Nanobody design against a DUF4363 family protein

Target, a DUF4363 family protein from Ammoniphilus sp. CFH 90114 (possibly one domain of it): MLLVSCVNPFKVPMTEQQDIKSWILKAEKEISKDNWREAQKIGNELSDGWGSIRKRISLNASSDEMTQMDIAIEQFKVYVKEEDKTVALAEVERLKQLWQTLASL

Starting nanobody (VHH): QVQLVESGGGLVQAGGSLRLSCGASGTISSLNLMGWYRQASGKQRELVASILRPGTIRYADSVKGRFTISRDNAKNTVYLQMNSLKPEDTAVYYCKAIQSIRGDLVDYWGQGTQVTVSS

The predicted pose of the binder on its target:
């Protein structure tokens, strides 16, 4: 009943949330320019950044939401490696939608 | 490790059809993408078709409407139905699979199967 419940210790800090959001937005820009090496670096940064906050987010997210984000990042990295612009951009849009939901928790 | 075995190649007249199959074996849980690439003599290997899920299928522009990729996850097998074949489809067709292991992507390739389309 004390102050710990007034501060959610499981809330991901704003700086880590901004990193993931900014990587998703940068991925869209780099893929649009055919900058596939940068897009691959972003995919790795997304994978690492998500991994570092995943447990904290899972305390408030459903198992399905966690799995969907895991899959979306993996599929994004695959289609960036394949240099498929159309599908890679579709995966970016999926990442935006999933992250909007997960970041609100 | 994943091993890929192609079958179904051969000689066919222009306008004909062939169906390629590629079976995956080994440590095959969670294969992400499977697909077909081809390499004509003197050219670089190019994507023909790939499938991750039924809703995520890609075709090279040169084969759209003529080739159909499908996947049987229970058998870990990918198929390429090739219709209305043209001499320019002549190539060695390679099966590819991508597996994610701890966030790293690993490519696997088959040995290839020759498709020859005569006029």
């Amino acid at each position: 009943m004390l102050l710990v419940s007034c501060v959610n210790p499981f809330k991901v800090p704003m700086t880590e949330q901004q990193d993931i959001k900014s990587w998703i937005l940068k991925a869209e820009k780099e893929i649009s320019k055919d900058n596939w090496r940068e897009a691959q670096k972003i995919g790795n940064e997304l994978s690492d950044g998500w991994g570092s906050i995943r447990k904290r987010i899972s305390l408030n997210a459903s198992s399905d939401e966690m799995t969907q984000m895991d899959i979306a990042i993996e599929q994004f990295k695959v289609y960036v490696k394949e240099e498929d612009k159309t599908v890679a951009l579709a995966e970016v849009e999926r990442l935006k939608q999933l992250w909007q939901t997960l970041a609100s928790l | 490790q994943v091993q890929l075995v192609e079958s179904g190649g051969g000689l066919v007249q222009a306008g004909g059809s062939l169906r390629l199959s590629c079976g995956a074996s080994g440590t095959i849980s969670s294969l992400n993408l499977m697909g077909w690439y081809r390499q004509a003599s003197g050219k670089q290997r190019e994507l023909v078709a790939s499938i991750l899920r039924p809703g995520t299928i890609r075709y090279a522009d040169s084969v759209k409407g003529r080739f159909t990729i499908s996947r049987d996850n229970a058998k870990n097998t990918v198929y390429l139905q090739m219709n209305s074949l043209k001499p320019e489809d002549t190539a060695v067709y390679y099966c590819k699979a991508i597996q994610s292991i701890r966030g790293d992507l690993v490519d696997y390739w088959g040995q290839g199967t020759q498709v020859t389309v005569s006029s």

Residues are numbered sequentially along each chain, not by an antibody scheme. The site is a mostly helical surface where the target's Val78, Tyr79 and Val87 lie among the polar Glu74, Gln75, Lys77, Lys81 and Glu82, with Asp84 in a loop. The starting nanobody meets it with all three CDRs and the framework residue Tyr37. All structures and effects on binding here are computed, and none is measured. Each mutant is compared with the parent sequence, the best design up to that point, and every replacement is in the nanobody.

1. Arg58Leu is predicted to weaken binding. In the parent sequence, this CDR2 arginine forms a salt bridge with the target's Asp84 and rests against Val87. Leucine could offer a nonpolar surface to the valine but has no charge for the aspartate. The mutant has no reliable modelled pose, so the lost charge pair is an inferred cause.

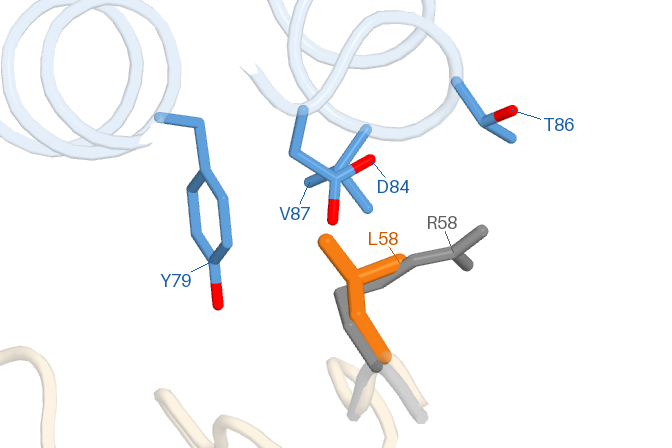
Arg58Leu is overlaid near target Tyr79, Asp84, Thr86 and Val87, with the old side chain in gray, the new one in orange and target residues in blue. In every panel, a dashed line is a polar contact in that particular model; a bond that most other predictions lack is treated as absent in the text.

2. With Leu52His + Leu105Asp, predicted affinity decreases. Leu52 in CDR2 lies against the target's Gln75 and Tyr79, while Leu105 in CDR3 covers Lys77, Val78 and Lys81. Both replacements put polar groups where leucine makes close contact, and burying an aspartate over Val78 could be costly despite the nearby lysines. The complex is too uncertain to show which matters more.

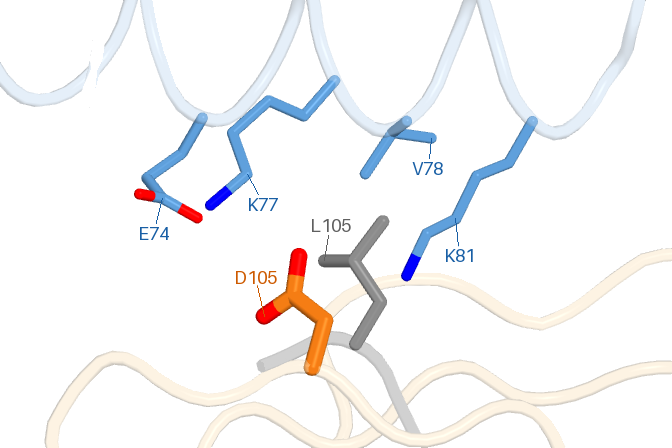
Leu105Asp is shown with target Glu74, Lys77, Val78 and Lys81.

3. Arg53Gln + Lys96Arg + Ile98Gly also lowers predicted affinity. Arg53 in CDR2 hydrogen-bonds to the target's Gln75 but sits near the like-charged Arg94. In CDR3, Lys96 pairs with the target's Glu82 and Ile98 leans on it. Any relief from repulsion at 53 may be outweighed by the altered geometry at 96 or the missing side chain at 98, though no dependable pose emerges to check this.

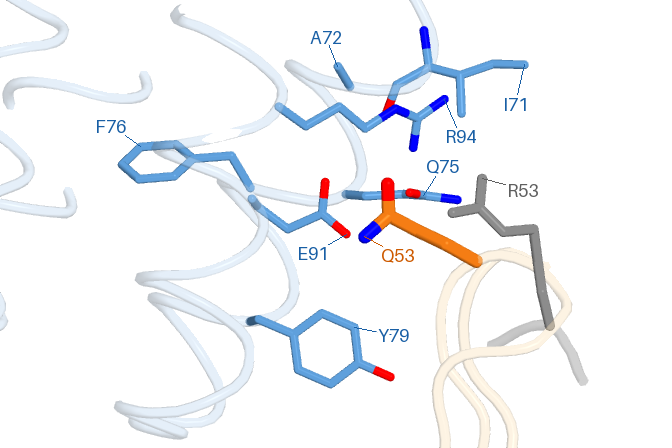
Arg53Gln is overlaid near target Gln75, Tyr79 and Arg94.

4. Pro54His is predicted to strengthen binding greatly. The CDR2 proline makes no lasting contact, whereas histidine reaches the target's Ile71. Its neighbors also sit differently in the new model: Arg53 forms a salt bridge with the target's Glu74, and Thr56 hydrogen-bonds to Gln75. The gain plausibly combines the added contact with a loop freed from proline's backbone constraint. This mutant becomes the parent sequence.

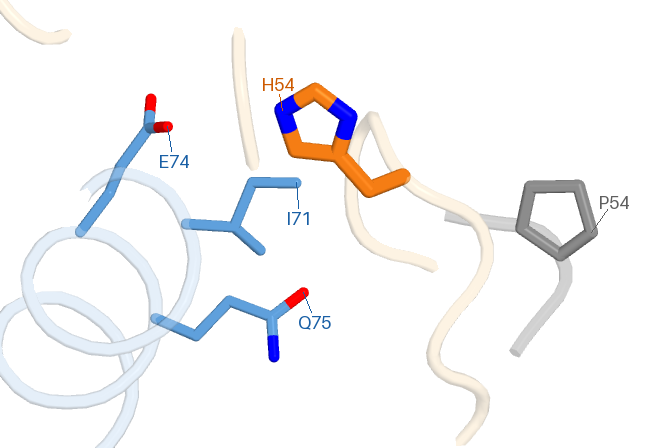
Pro54His is overlaid near target Ile71, Glu74 and Gln75.

5. Lys96Glu causes a large drop in predicted affinity. It takes away the CDR3 partner of the target's Glu82 and puts a second carboxylate in its place. The mutant cannot be placed on the target with confidence, but turning attraction into repulsion is the likely explanation.

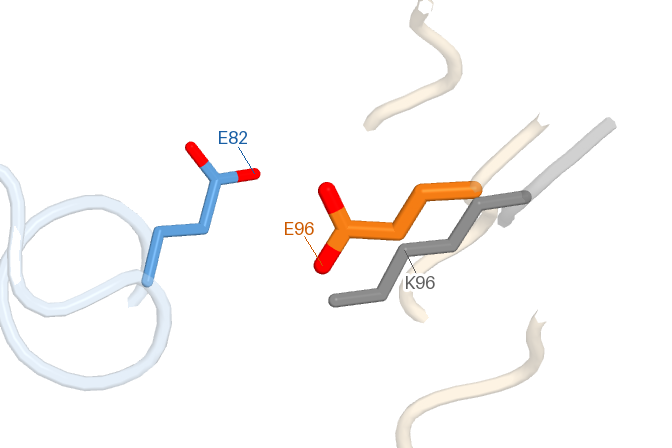
Lys96Glu is shown with target Glu82.

6. Leu52Lys + Thr56Ser + Leu105Tyr is predicted to weaken binding severely. Lysine brings a charge to the CDR2 position that lies against the target's Gln75 and Tyr79. Serine keeps the hydroxyl that Thr56 offers Gln75 but lacks the methyl, and tyrosine adds bulk over Lys77, Val78 and Lys81. With the binding mode unresolved, the loss cannot be assigned to any one replacement.

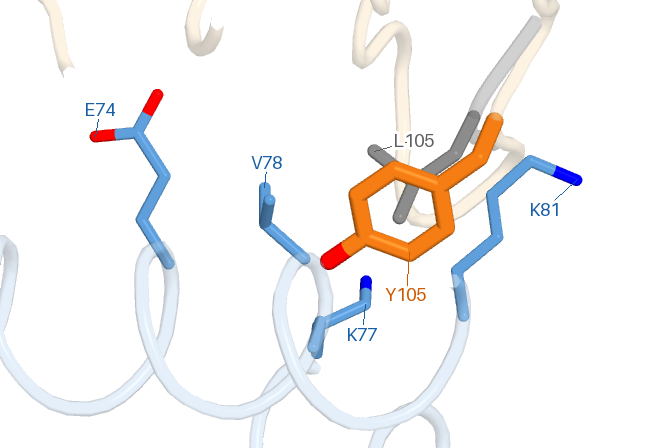
Leu105Tyr is overlaid near target Glu74, Lys77, Val78 and Lys81.

7. For Arg53Asp, predicted affinity decreases sharply. The salt bridge to the target's Glu74 disappears, and the aspartate finds no stable partner. A short, negative side chain seems poorly suited to a position that reaches toward a glutamate.

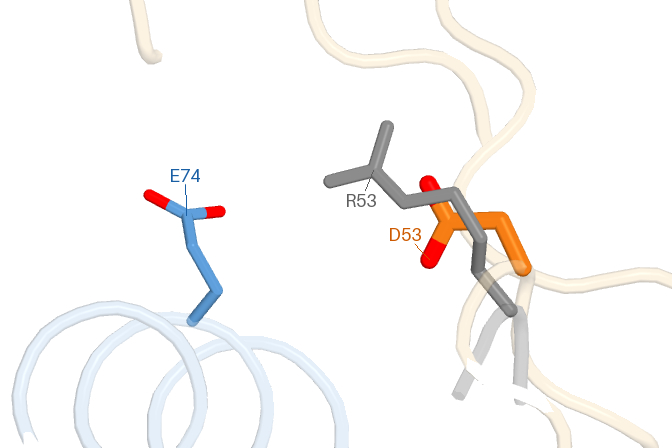
Arg53Asp is shown with target Glu74.

8. Asn32Val + Leu33Tyr + Leu105Tyr raises predicted affinity. In CDR1, Val32 keeps the asparagine's contact with the target's Val78 and adds Glu74, while Tyr33 meets Val78 and Glu82 as leucine does. Tyr105 still covers Lys77, Val78 and Lys81, and the nanobody's Ile98 now touches Lys81. Since the partners change little, fuller coverage of the same patch may explain the gain, which belongs to the set as a whole. Tyr105 is evidently acceptable in this company, unlike that of mutant 6. All three replacements enter the parent sequence.

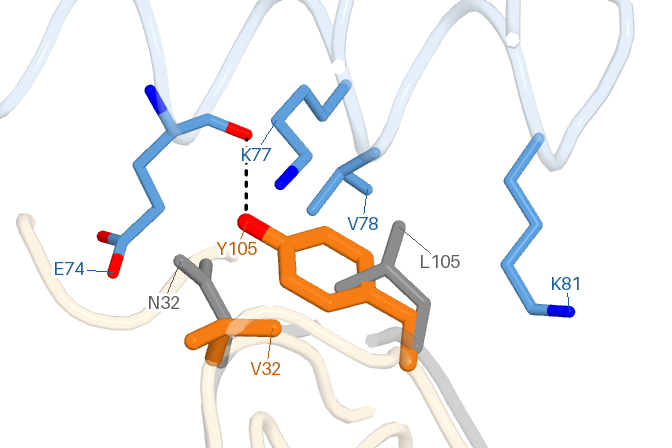
Leu105Tyr and Asn32Val are shown with target Glu74, Lys77, Val78 and Lys81.

9. Tyr33Asn + Arg53Lys is predicted to weaken binding substantially. Asn33 stays against the target's Val78 and hydrogen-bonds to Glu82, but Lys53 only grazes Glu74 despite keeping the positive charge. Elsewhere, the nanobody's Arg58 gains contact with Tyr79 and a salt bridge to Glu82, and its Asp104 hydrogen-bonds to Asn44. These apparently fail to offset what goes: Leu52 leaves the target's Tyr79, and the salt bridges from Lys96 to Glu82 and from Asp107 to Lys81 break.

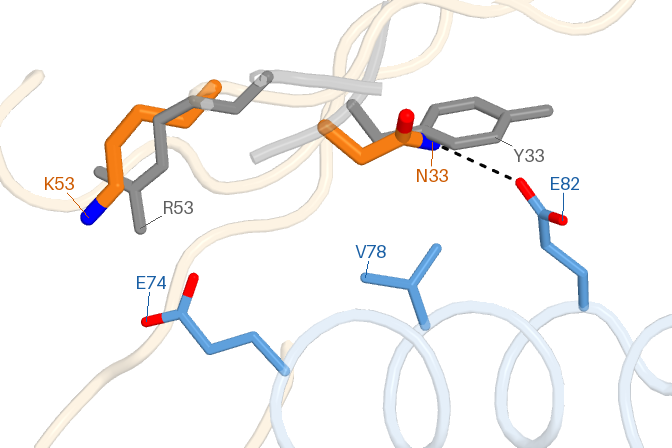
Tyr33Asn and Arg53Lys are shown with target Glu74, Val78 and Glu82.

10. Val32His + Arg58Met brings a steep fall in predicted affinity. Histidine is larger and more polar than the valine that fits against the target's Glu74 and Val78. Methionine has much of arginine's reach toward Val87 but cannot pair with Asp84. No credible pose is found, and although the result agrees with Arg58Leu, His32 may contribute too.

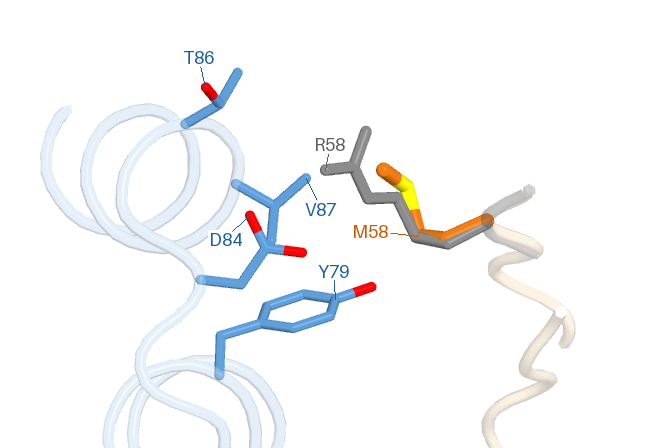
Arg58Met is overlaid near target Tyr79, Asp84, Thr86 and Val87.

11. With Leu52Ile + Arg53Ser + Asp107Glu, modelled binding is much weaker. The nanobody takes a different pose, in which residue 52 leaves the target's Gln75 and Tyr79 for Asp70, Ile71 and Glu74. Neither Ser53 nor Glu107 in CDR3 holds a steady contact, so their predecessors' salt bridges to Glu74 and Lys81 are gone. Losing these anchors may let the nanobody shift, even though two of the replacements look conservative.

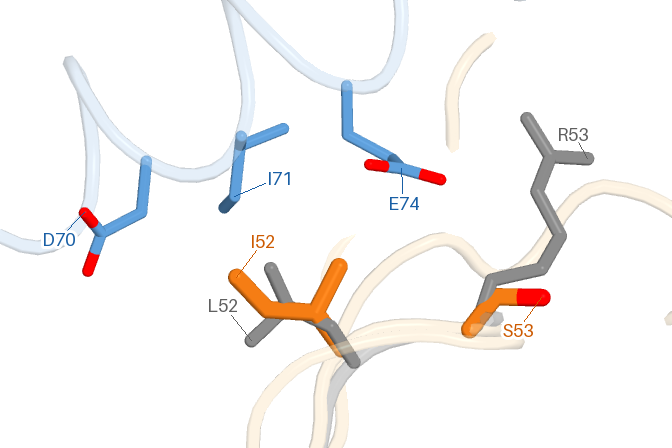
Leu52Ile and Arg53Ser are overlaid near target Asp70, Ile71 and Glu74.

12. Leu52Glu + Lys96His + Gly103Trp greatly decreases predicted affinity. Glutamate puts a charge beside the target's Gln75 and Tyr79, and histidine, shorter than lysine and mostly neutral, is a poor partner for Glu82. Tryptophan may crowd the CDR3 position where glycine's backbone hydrogen-bonds to the target's Lys77. Any of these could matter, and the model settles on no trustworthy arrangement.

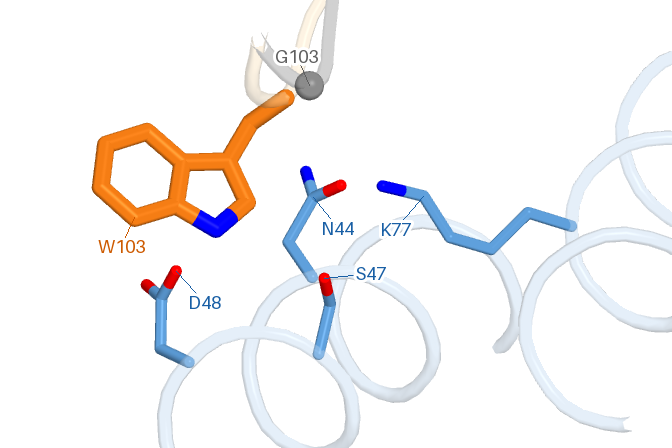
Gly103Trp is overlaid near target Asn44, Ser47, Asp48 and Lys77.

13. Leu52Tyr + Ile98Thr is predicted to strengthen binding. Tyr52 gives up the target's Gln75 but spans Val78, Tyr79 and Glu82 and hydrogen-bonds to Asp84. Thr98 exchanges isoleucine's contacts with Lys81 and Glu82 for a hydrogen bond to Glu82. Nearby, His54 gains contact with Gln75, while Thr56 moves its hydrogen bond from Gln75 to Tyr79 and rests against that residue. In CDR1, Val32 loses Glu74 and Tyr33 loses Val78. Broader CDR2 coverage and hydroxyls that suit the acidic residues plausibly outweigh those losses, although the two replacements are not tested apart. Both join the parent sequence.

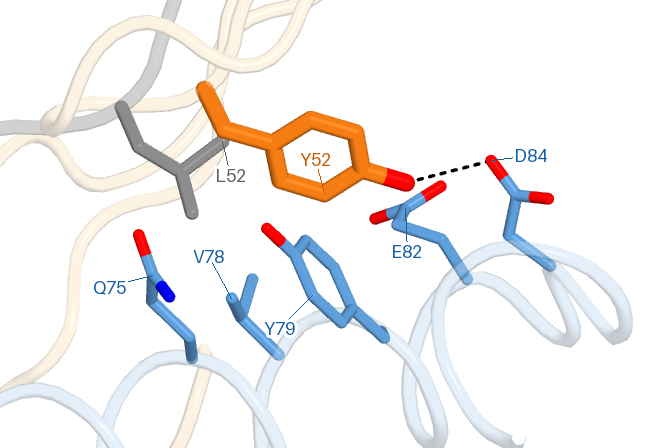
Leu52Tyr is shown with target Gln75, Val78, Tyr79, Glu82 and Asp84.

14. Tyr105Phe leaves predicted affinity about the same. Phenylalanine keeps the contacts with the target's Lys77 and Lys81 and adds Val78. The nanobody's Val32 regains Glu74 and its Gly103 backbone bonds to Lys77, but Thr98 loses its hydrogen bond to Glu82. The tyrosine hydroxyl therefore appears dispensable. With no clear gain, the parent sequence keeps Tyr105.

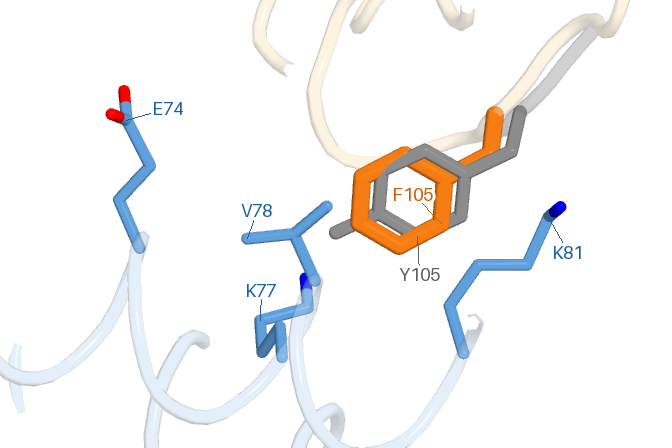
Tyr105Phe is shown with target Glu74, Lys77, Val78 and Lys81.

15. For Tyr33Ser + Tyr52Arg, predicted affinity decreases greatly. Serine is probably too small to reproduce Tyr33's contact with the target's Glu82. Arginine could in principle pair with Glu82 or Asp84, but it lacks the ring that Tyr52 lays across Val78 and Tyr79. These are chemical inferences, since the mutant's position on the target is uncertain.

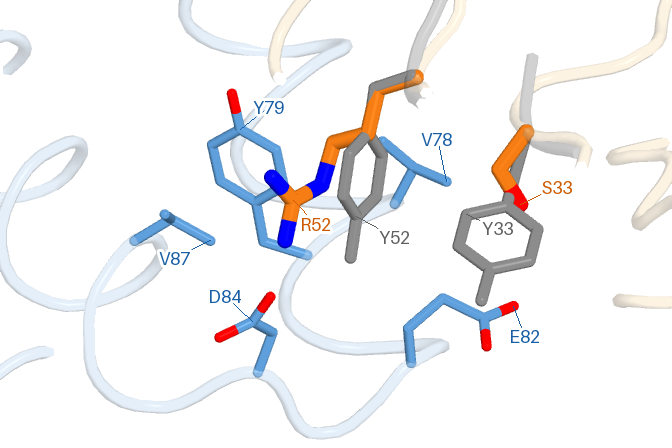
Tyr52Arg and Tyr33Ser are overlaid near target Val78, Tyr79, Glu82, Asp84 and Val87.

16. Val32Leu + Tyr52Asn is predicted to weaken binding by a wide margin. Leucine enlarges the side chain against the target's Val78. Asparagine can form hydrogen bonds, but is likely too short to cover Val78 and Tyr79 and also reach Asp84. No well-defined complex results, so crowding at 32 cannot be separated from lost coverage at 52.

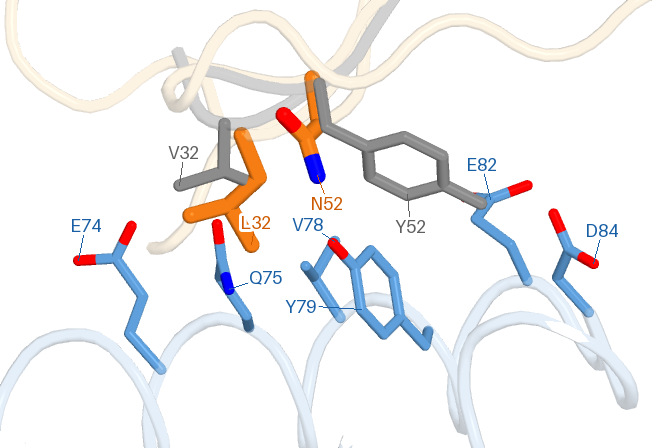
Tyr52Asn and Val32Leu are overlaid near target Glu74, Gln75, Val78, Tyr79, Glu82 and Asp84.

17. Arg53Gln + Asp107Arg sharply lowers predicted affinity. Gln53 makes only marginal contact with the target's Glu74, and Arg107 sets a positive charge beside Lys81, where aspartate forms a salt bridge. The mutant does relieve the like-charge approaches of Asp107 to Glu82 and of Lys96 to Lys81, and Tyr105 regains the target's Val78. The broken salt bridges and new repulsion appear to matter more.

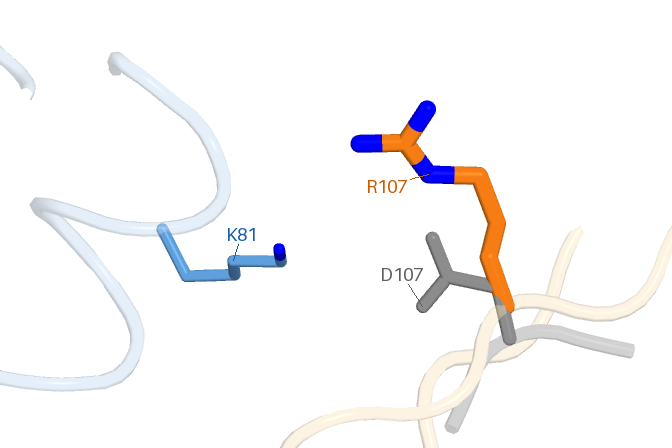
Asp107Arg is shown with target Lys81.

The best design overall is mutant 13, which differs from the start by Asn32Val + Leu33Tyr + Leu52Tyr + Pro54His + Ile98Thr + Leu105Tyr. Its interface is modelled with confidence, and it is predicted to bind far more strongly than the starting nanobody.

Final nanobody: QVQLVESGGGLVQAGGSLRLSCGASGTISSLVYMGWYRQASGKQRELVASIYRHGTIRYADSVKGRFTISRDNAKNTVYLQMNSLKPEDTAVYYCKATQSIRGDYVDYWGQGTQVTVSS

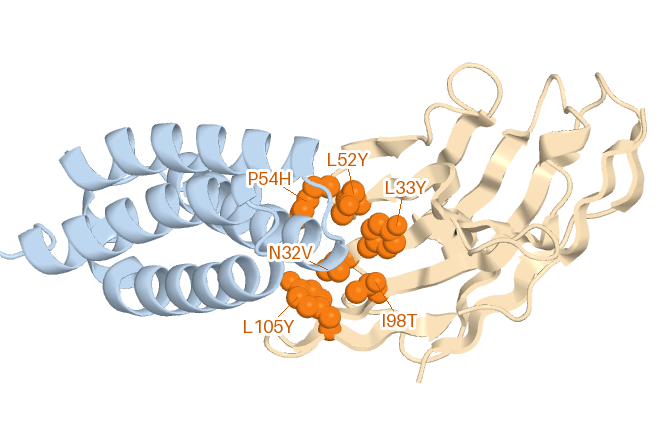
The whole final complex is shown with the target in pale blue, the nanobody in pale orange and the side chains that differ from the start as orange spheres.

The predictions favor a binder that covers the target's Val78 and Tyr79 while matching the charges around them. They favor Arg53 opposite the target's Glu74, Arg58 opposite Asp84 and Lys96 opposite Glu82, each supported by a single replacement. Asp107 opposite Lys81 fits the pattern, though it is only changed alongside other residues. The clearest individual gain is His54, which in the final model touches the target's Ile71 and Gln75 and hydrogen-bonds to Glu74.

For close contact, the predictions favor tyrosine at 52, with its ring over the target's Val78 and Tyr79 and a hydrogen bond to Asp84, supported by Thr56 at Tyr79. Either tyrosine or phenylalanine serves at 105, along Lys77 and Lys81. Compact Val32 meets Val78, while Tyr33 and the hydrogen-bonding Thr98 meet Glu82. The benefits at 32, 33, 52, 98 and 105 are seen only in combinations.

The predictions argue against reversing the charge at 53 or 96, or removing it at 58. With less certainty, they disfavor charged or smaller polar residues at 52, small polar ones at 33, larger ones at 32 and a positive charge at 107. Keeping the charge is no guarantee either, since Arg53Lys, Lys96Arg and Asp107Glu each occur in a mutant predicted to bind more weakly.